Antibody variants against 5-carboxymethyl-2-hydroxymuconate isomerase

A glutamate sits in a surface loop of 5-carboxymethyl-2-hydroxymuconate isomerase, an enzyme from Pseudomonadota, within reach of both chains of an antibody Fv. Around it lie more loops and a stretch of helical surface. All structures here are computed, and each change in binding reflects how a structure prediction model rates that variant's interface, with nothing measured.

Target sequence: MPHLNLEYSDNLPALNVDVLLLRLNHALVGSGQFADEADIKSRAQAFQHYRVGIAPGERAFVHVRLAILGGRSVEVKQQLSNSLLEVLREATTEHTGVDLQLCVEVLDIEREPYAKLRLPG

Starting Fv: VH: QVQLVQSGAEVKKPGSSVKVSCKASGGSISDYMIHWVRQAPGQGLEWMGGIFLAIDKIDYNQRFKGRVTITADESTSTAYMELSSLRSEDTAVYYCARNKSKVSSQNWFRYWGQGTLVTVSS VL: DIVMTQTPLSLSVTPGQPASISCRSSQSVQKNPHSQFLHWYLQKPGQSPQLLIYFNKRRASGVPDRFSGSGSGTDFTLKISRVEAEDVGVYYCMQSIQLPFTFGQGTKLEIK

Predicted complex (target, then binder):
């Protein structure tokens, strides 16, 4: 039951967050790892207050955290993180002159205590 | 390299319509907002509207009060701007423009067409 | 509509000297402290406009570093640290914080 969090510094005005969330979800669907596309829930937050390191200069970050039910191999998780990272790279090409870090982490959700209920409309 | 190639100059009578084309080289136009900007002789730039096919969005400058129709044909990678009920003050160079990246915000203009002169005279 | 006002409307500069163009908006074009939806274009004689600076501070590819943007909110300045012959043309600011997108009247730069 994938949960994707997109967090970024708010000095990236060329970032189209709604398009980026959709493209991240498409990459997850395209992985073949998730049977129901409607289970993928993505959200984004810009940070007005942030710091990257200690040196002067304009710096930025874009961070994706993907939480998925446990049981997948490291190789599958690496495939997922690499695919999401490529989406981030494509979405950020217009921020020249900024020292930008793009990161994706993949976390396991502990299966047994995970609860979900779907209320179809 | 992105190129936007526009149709040739036109001479029109008042009350008629003009349809200017803008063909994008090297790719689909559905993933970008195609903007239209005009410039009357010796005057500044005026945004007319734009079309973003991927999200079915068409935006118009209300100043034109429904005289502008913007369309696009993905199969030919061509956008169109039609201006109706032409007046002498519509004499201008008409430009199309778009951005570089399909996943960036679509609200500044990296690539511009060569311009199409439309002359409205009786 | 947001009105964009440029000053001066015409500027004559000795080669090698600095130039400065002001752009003021009738409403803030700032989305947040780090994001100014203000762009600069140059139209050289007989040519289409070309992007110089986007989001106030970012230079477009191929634009020399003698061009810089500054300001925030409603007040913006384009600076050319050392004017060269190829800089002649008309400079336009544009806001894109809201529709319709609007341009300043233009500033014509000439070499004297």
């Amino acid at each position: 039951m994938p949960h994707l969090n997109l967090e970024y510094s708010d000095n990236l005005p060329a970032l189209n967050v709604d398009v980026l969330l959709l493209r991240l979800n498409h990459a997850l669907v395209g992985s073949g790892q998730f049977a129901d596309e409607a289970d993928i829930k993505s959200r984004a937050q810009a940070f007005q207050h942030y710091r990257v390191g200690i040196a002067p200069g304009e710096r930025a970050f874009v961070h994706v955290r993907l939480a998925i039910l446990g049981g997948r191999s490291v190789e599958v998780k690496q495939q997922l993180s690499n695919s999401l990272l490529e989406v981030l790279r494509e979405a950020t090409t217009e921020h020249t002159g900024v020292d930008l870090q793009l990161c994706v982490e993949v976390l396991d959700i502990e299966r047994e205590p995970y609860a979900k209920l779907r209320l179809p409309g | 390299q992105v190129q936007l190639v526009q149709s040739g100059a036109e001479v029109k009578k008042p009350g008629s319509s003009v349809k200017v084309s803008c063909k994008a080289s090297g790719g689909s136009i559905s993933d970008y907002m195609i903007h239209w900007v005009r410039q009357a002789p010796g005057q500044g730039l005026e945004w007319m509207g734009g079309i973003f096919l991927a999200i079915d969005k068409i935006d118009y400058n209300q100043r034109f009060k429904g005289r502008v129709t913007i369309t696009a044909d993905e199969s030919t990678s061509t956008a169109y701007m039609e201006l109706s009920s032409l007046r002498s003050e519509d004499t201008a160079v008409y430009y199309c423009a778009r951005n570089k990246s399909k996943v960036s915000s679509q609200n500044w203009f990296r690539y511009w067409g060569q311009g199409t002169l439309v002359t409205v005279s009786s | 509509d947001i009105v964009m006002t440029q000053t001066p409307l015409s500027l004559s500069v000795t080669p090698g000297q600095p130039a400065s163009i002001s752009c003021r908006s009738s409403q803030s074009v700032q989305k947040n402290p780090h994001s100014q939806f203000l762009h600069w274009y140059l139209q050289k004689p007989g040519q289409s406009p070309q992007l110089l600076i986007y989001f106030n501070k970012r230079r477009a590819s191929g634009v020399p570093d003698r061009f810089s943007g500054s300001g925030s909110g409603t007040d913006f300045t384009l600076k050319i640290s050392r004017v060269e012959a190829e800089d002649v043309g008309v400079y336009y600011c544009m806001q894109s914080i809201q529709l319709p997108f609007t341009f300043g009247q233009g500033t014509k730069l000439e070499i004297k």

Antibody residues are marked heavy or light, and all others belong to the target. Numbering runs sequentially along each chain and follows no antibody scheme. Each design is built from, and compared with, the best one so far, called the reference.

Design 1. Problem: What does light S35A do in CDR-L1? Solution: Predicted binding is about the same, so the reference stays. The serine hydrogen-bonds to the backbone of D10 and rests against P13. Alanine, lacking the hydroxyl, keeps only the proline contact, which suggests that this hydrogen bond adds little.

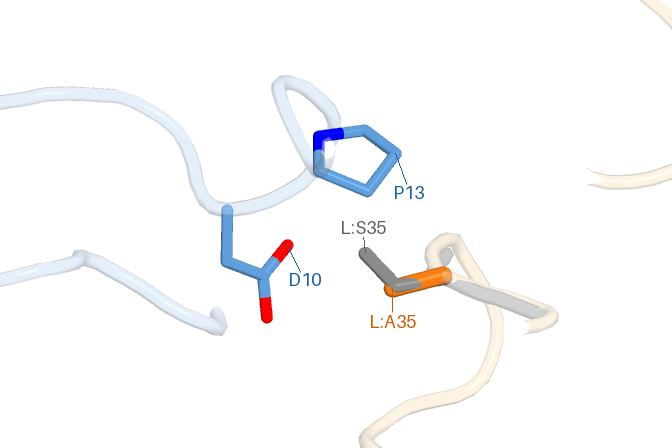
Light S35A beside target D10 and P13, with the old side chain in gray, the new one in orange and target residues in blue. Throughout, dashed lines are the polar contacts of just the one model drawn; the text follows the consensus of the predictions, so the two can differ.

Design 2. Problem: How does heavy S104H fare in CDR-H3? Solution: It is expected to leave affinity roughly unchanged and is not kept. Serine only grazes A14, N16 and E94, whereas histidine hydrogen-bonds to T93 and lies against E94. Heavy K102 also gains contacts with N16 and V19, but light R58 loses its bond to the T96 backbone. The gains and the loss may offset each other.

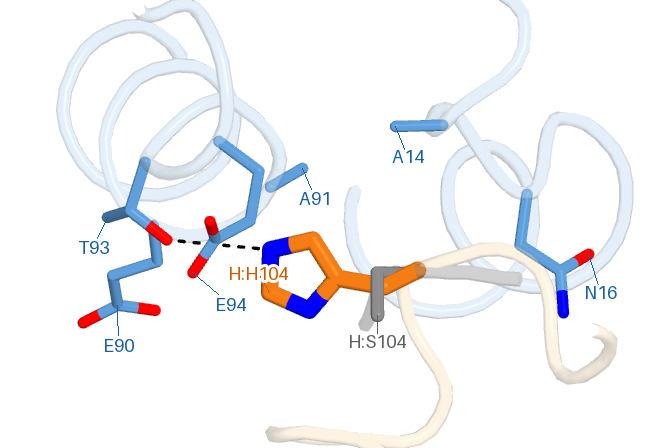
Heavy S104H with target A14, N16, T93 and E94 among its surroundings.

Design 3. Problem: What follows from light R58Y in CDR-L2? Solution: The edit is expected to enhance affinity, and this design becomes the reference. Arginine forms a salt bridge with E58 and hydrogen-bonds to the backbones of N11 and T96. Tyrosine gives these up to lie against H95, T96 and V98. A ring covering this loop may be worth more than polar links that must compete with water.

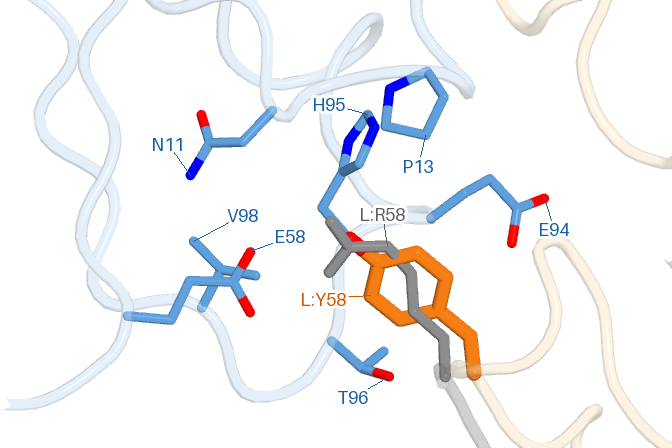
Light R58Y among target residues including N11, E58, H95, T96 and V98.

Design 4. Problem: What is the effect of heavy A54F in CDR-H2? Solution: It is predicted to stabilize the complex and is carried forward. Alanine has no lasting contact with the target, while phenylalanine reaches V19, L22, R23 and H26 along a helix. Burying that partly nonpolar face is a likely source of the gain. Other contacts shift too: heavy D31 pairs with R23 and heavy S101 bonds to the E90 backbone, while heavy V103 and S104 lose hydrogen bonds to N16 and heavy V103 leaves V19.

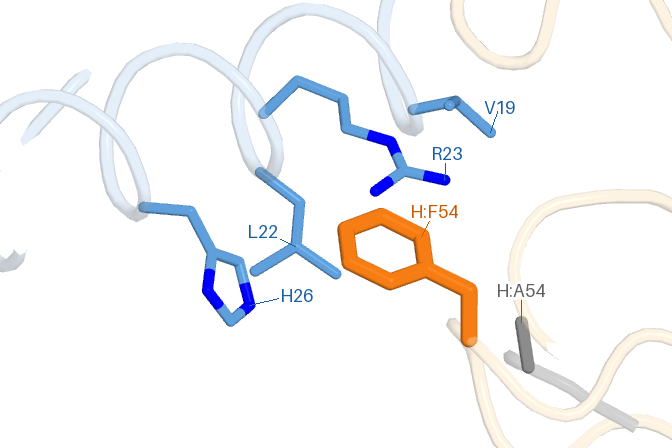
Heavy A54F with target V19, L22, R23 and H26.

Design 5. Problem: How does the framework edit light Y54H compare? Solution: Predicted binding is weaker, so tyrosine stays. It lies against E94 and hydrogen-bonds to both the backbone and the side chain of that glutamate. Histidine still touches E94 but loses the bonds, probably because it cannot reach as far as the tyrosine hydroxyl.

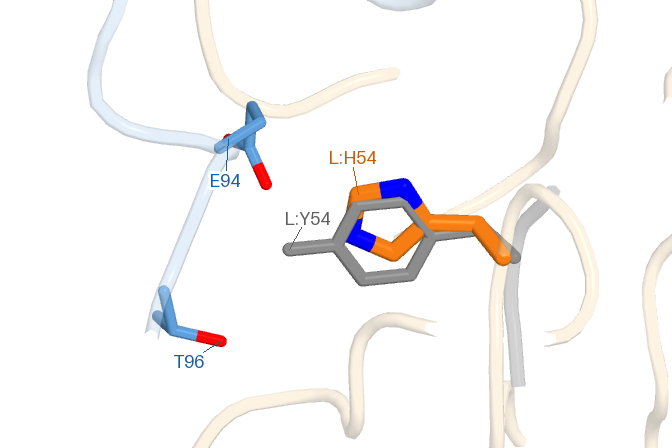
Light Y54H near target E94 and T96.

Design 6. Problem: What happens when heavy S105I and heavy N107G enter CDR-H3 together? Solution: The pair is predicted to boost binding, and both edits join the reference. Heavy S105 rests on A14 and bonds to it backbone to backbone, whereas isoleucine merely brushes N16 and V19. Heavy position 107 has no consistent contact before or after, so the local contacts do not explain the gain. The loop may settle differently: heavy K102 trades a like-charge encounter with R23 for a backbone hydrogen bond to it and a salt bridge with E90. Heavy I55 also meets V19, while heavy S101 lets go of E90 and heavy V103 of R23. Neither edit can be credited alone.

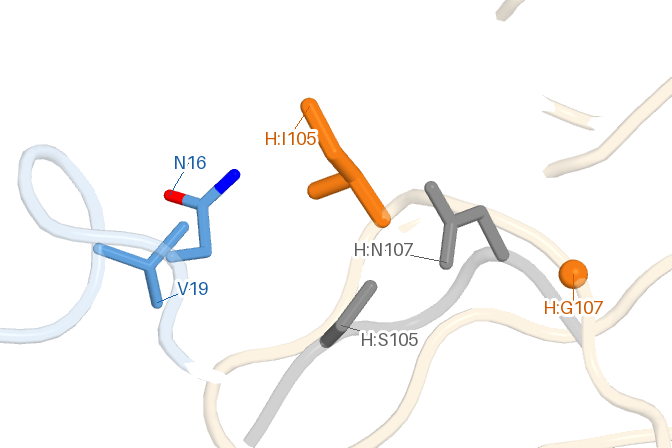
Heavy S105I and N107G with target N16 and V19, the old binder overlaid on the new pose.

Design 7. Problem: What comes of combining heavy I55F in CDR-H2 with light N32D in CDR-L1? Solution: Expected affinity hardly moves, and neither edit is kept. Phenylalanine extends isoleucine's V19 contact to D18 and L22. Meanwhile, aspartate loses asparagine's hydrogen bond to the D10 backbone and puts a negative charge near that acidic residue. The effects may cancel, or both may be small.

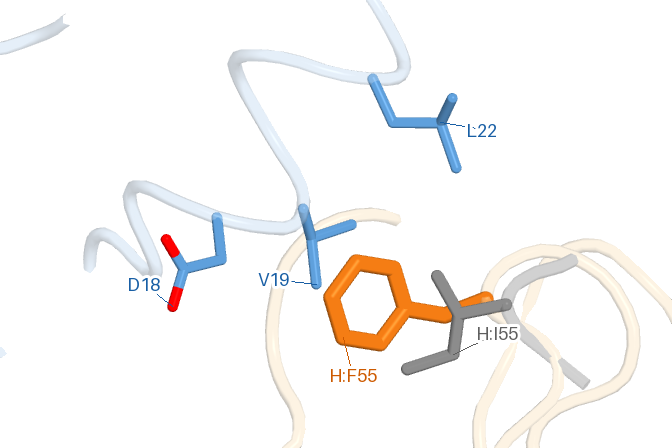
Heavy I55F alongside target D18, V19 and L22.

Design 8. Problem: Does heavy R110F in CDR-H3 change anything? Solution: The complex is predicted to be about as stable as before, and arginine remains. Its salt bridge with E94 gives way to a ring resting on the same residue. Heavy K100 and S101 gain backbone hydrogen bonds with E94, which may compensate, although light Y58 loses touch with T96.

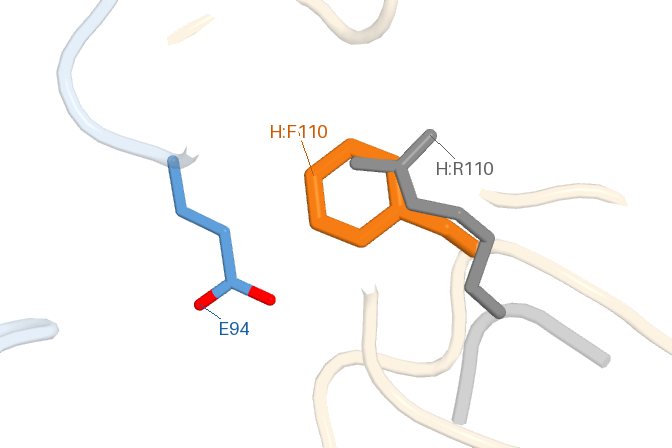
Heavy R110F next to target E94.

Design 9. Problem: How do light S35G and light F37S play out in CDR-L1? Solution: Together they are expected neither to help nor to hurt, so the reference stands. The P13 contact fades at light position 35, and the already faint one at light position 37 disappears. Heavy K102, V103 and W108 gain packing against E90, N16 and E94, respectively. The old side chains seem dispensable in this setting.

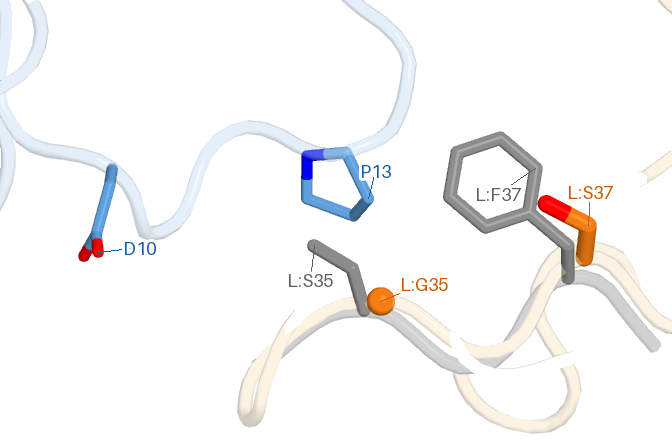
Light S35G and F37S with target D10 and P13.

Design 10. Problem: Where does heavy D31E in CDR-H1 lead? Solution: Predicted affinity stays level, and the edit is set aside. Glutamate preserves both the salt bridge and the backbone hydrogen bond with R23. The pairing apparently accommodates either length of acidic side chain.

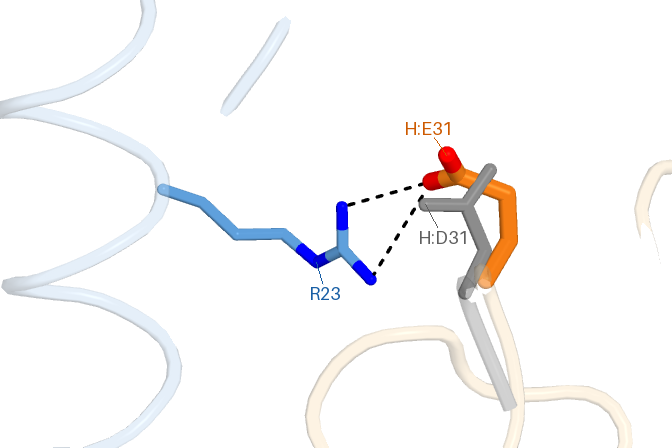
Heavy D31E beside target R23.

Design 11. Problem: What about heavy D31W at the same position? Solution: This edit is expected to reduce affinity and is dropped. Tryptophan keeps the backbone hydrogen bond and leans on R23, but it cannot form the salt bridge. Taken with the glutamate result, this suggests that negative charge serves better here than a broad aromatic surface.

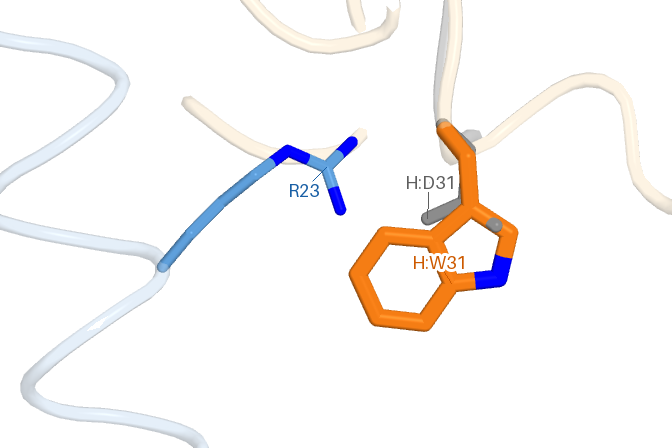
Heavy D31W beside target R23.

Design 12. Problem: Back in CDR-L1, what does light S35V do? Solution: It is predicted to destabilize the complex, so serine stays. Both residues touch P13, but with valine the neighboring light H34 loses its contact with D10. Heavy W108 and light Y58 gain packing against E94 and V98, respectively. Since alanine and glycine are tolerated in earlier designs, valine's branched shape may fit this loop poorly, though the contacts alone do not settle it.

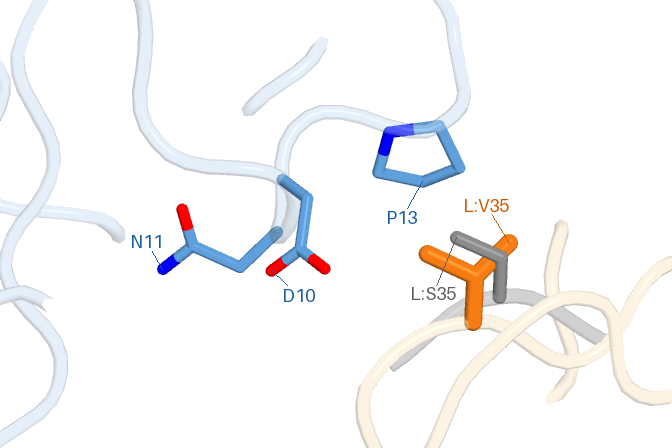
Light S35V near target D10, N11 and P13.

Design 13. Problem: How does the interface respond to heavy W108Y in CDR-H3? Solution: Predicted binding is much the same, and the reference is unchanged. Tryptophan lies on A14 and hydrogen-bonds to E94, while tyrosine rests against both without that bond. Either ring appears to serve. Light F37 gains contact with P13, and light H34 again loses D10, so that loss alone is unlikely to explain the valine result.

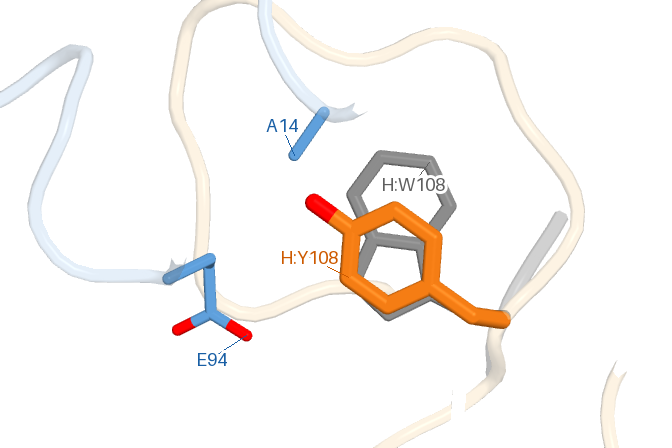
Heavy W108Y with target A14 and E94.

Design 14. Problem: What results from heavy K100V in CDR-H3 plus light F55Y in CDR-L2? Solution: The combination is predicted to diminish binding and is not kept. Valine touches E94 as lysine does, tyrosine covers P13 and A14 as phenylalanine does, and heavy K102 adds packing against E90. These contacts offer no explanation. Losing a positive charge near E94 or burying a hydroxyl could be costly, but the edits are not tested separately.

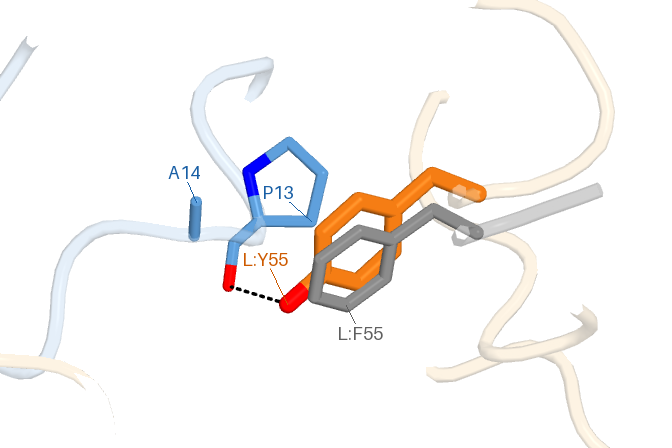
Light F55Y alongside target P13 and A14.

Design 15. Problem: What does light K57Q mean for CDR-L2? Solution: Little change in affinity is expected, and lysine stays. Glutamine gives up the salt bridge with E58 and only skims P13. As with light R58Y, pairing with E58 appears to be optional.

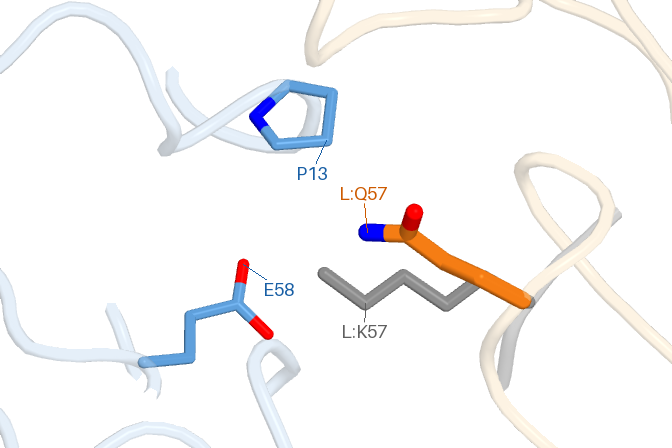
Light K57Q with target P13 and E58.

The best overall is design 6, which carries light R58Y and heavy A54F, S105I and N107G. Its predicted binding is far stronger than that of the start, and its interface is modeled with confidence.

Final Fv: VH: QVQLVQSGAEVKKPGSSVKVSCKASGGSISDYMIHWVRQAPGQGLEWMGGIFLFIDKIDYNQRFKGRVTITADESTSTAYMELSSLRSEDTAVYYCARNKSKVSIQGWFRYWGQGTLVTVSS VL: DIVMTQTPLSLSVTPGQPASISCRSSQSVQKNPHSQFLHWYLQKPGQSPQLLIYFNKYRASGVPDRFSGSGSGTDFTLKISRVEAEDVGVYYCMQSIQLPFTFGQGTKLEIK

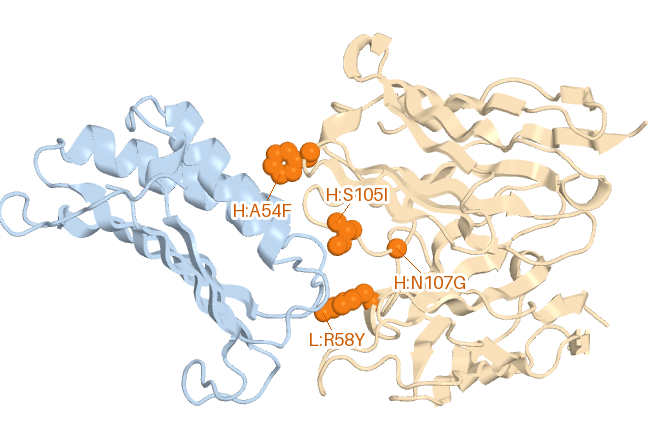
The whole final complex, with the target in pale blue, the binder in pale orange and side chains that differ from the start as orange spheres.

What does this target want from a binder? The predictions favor aromatic rings on separate patches: heavy F54 on the helix from V19 to H26, and light Y58 on the loop at H95 and T96. They also favor an acid at heavy position 31 facing R23, and light Y54 hydrogen-bonding to E94. In CDR-H3 they prefer heavy I105 and G107 as a pair, with heavy K102 bridging to E90. Light F55 and heavy W108 cover the P13 and A14 patch, and tyrosine can stand in for the tryptophan.

The predictions disfavor histidine at light position 54, tryptophan at heavy position 31, and heavy K100V combined with light F55Y. At light position 35 they favor a small side chain over valine. The salt bridges from light K57 and heavy R110 each appear replaceable, so a charge pair is best judged by where it sits and what takes its place.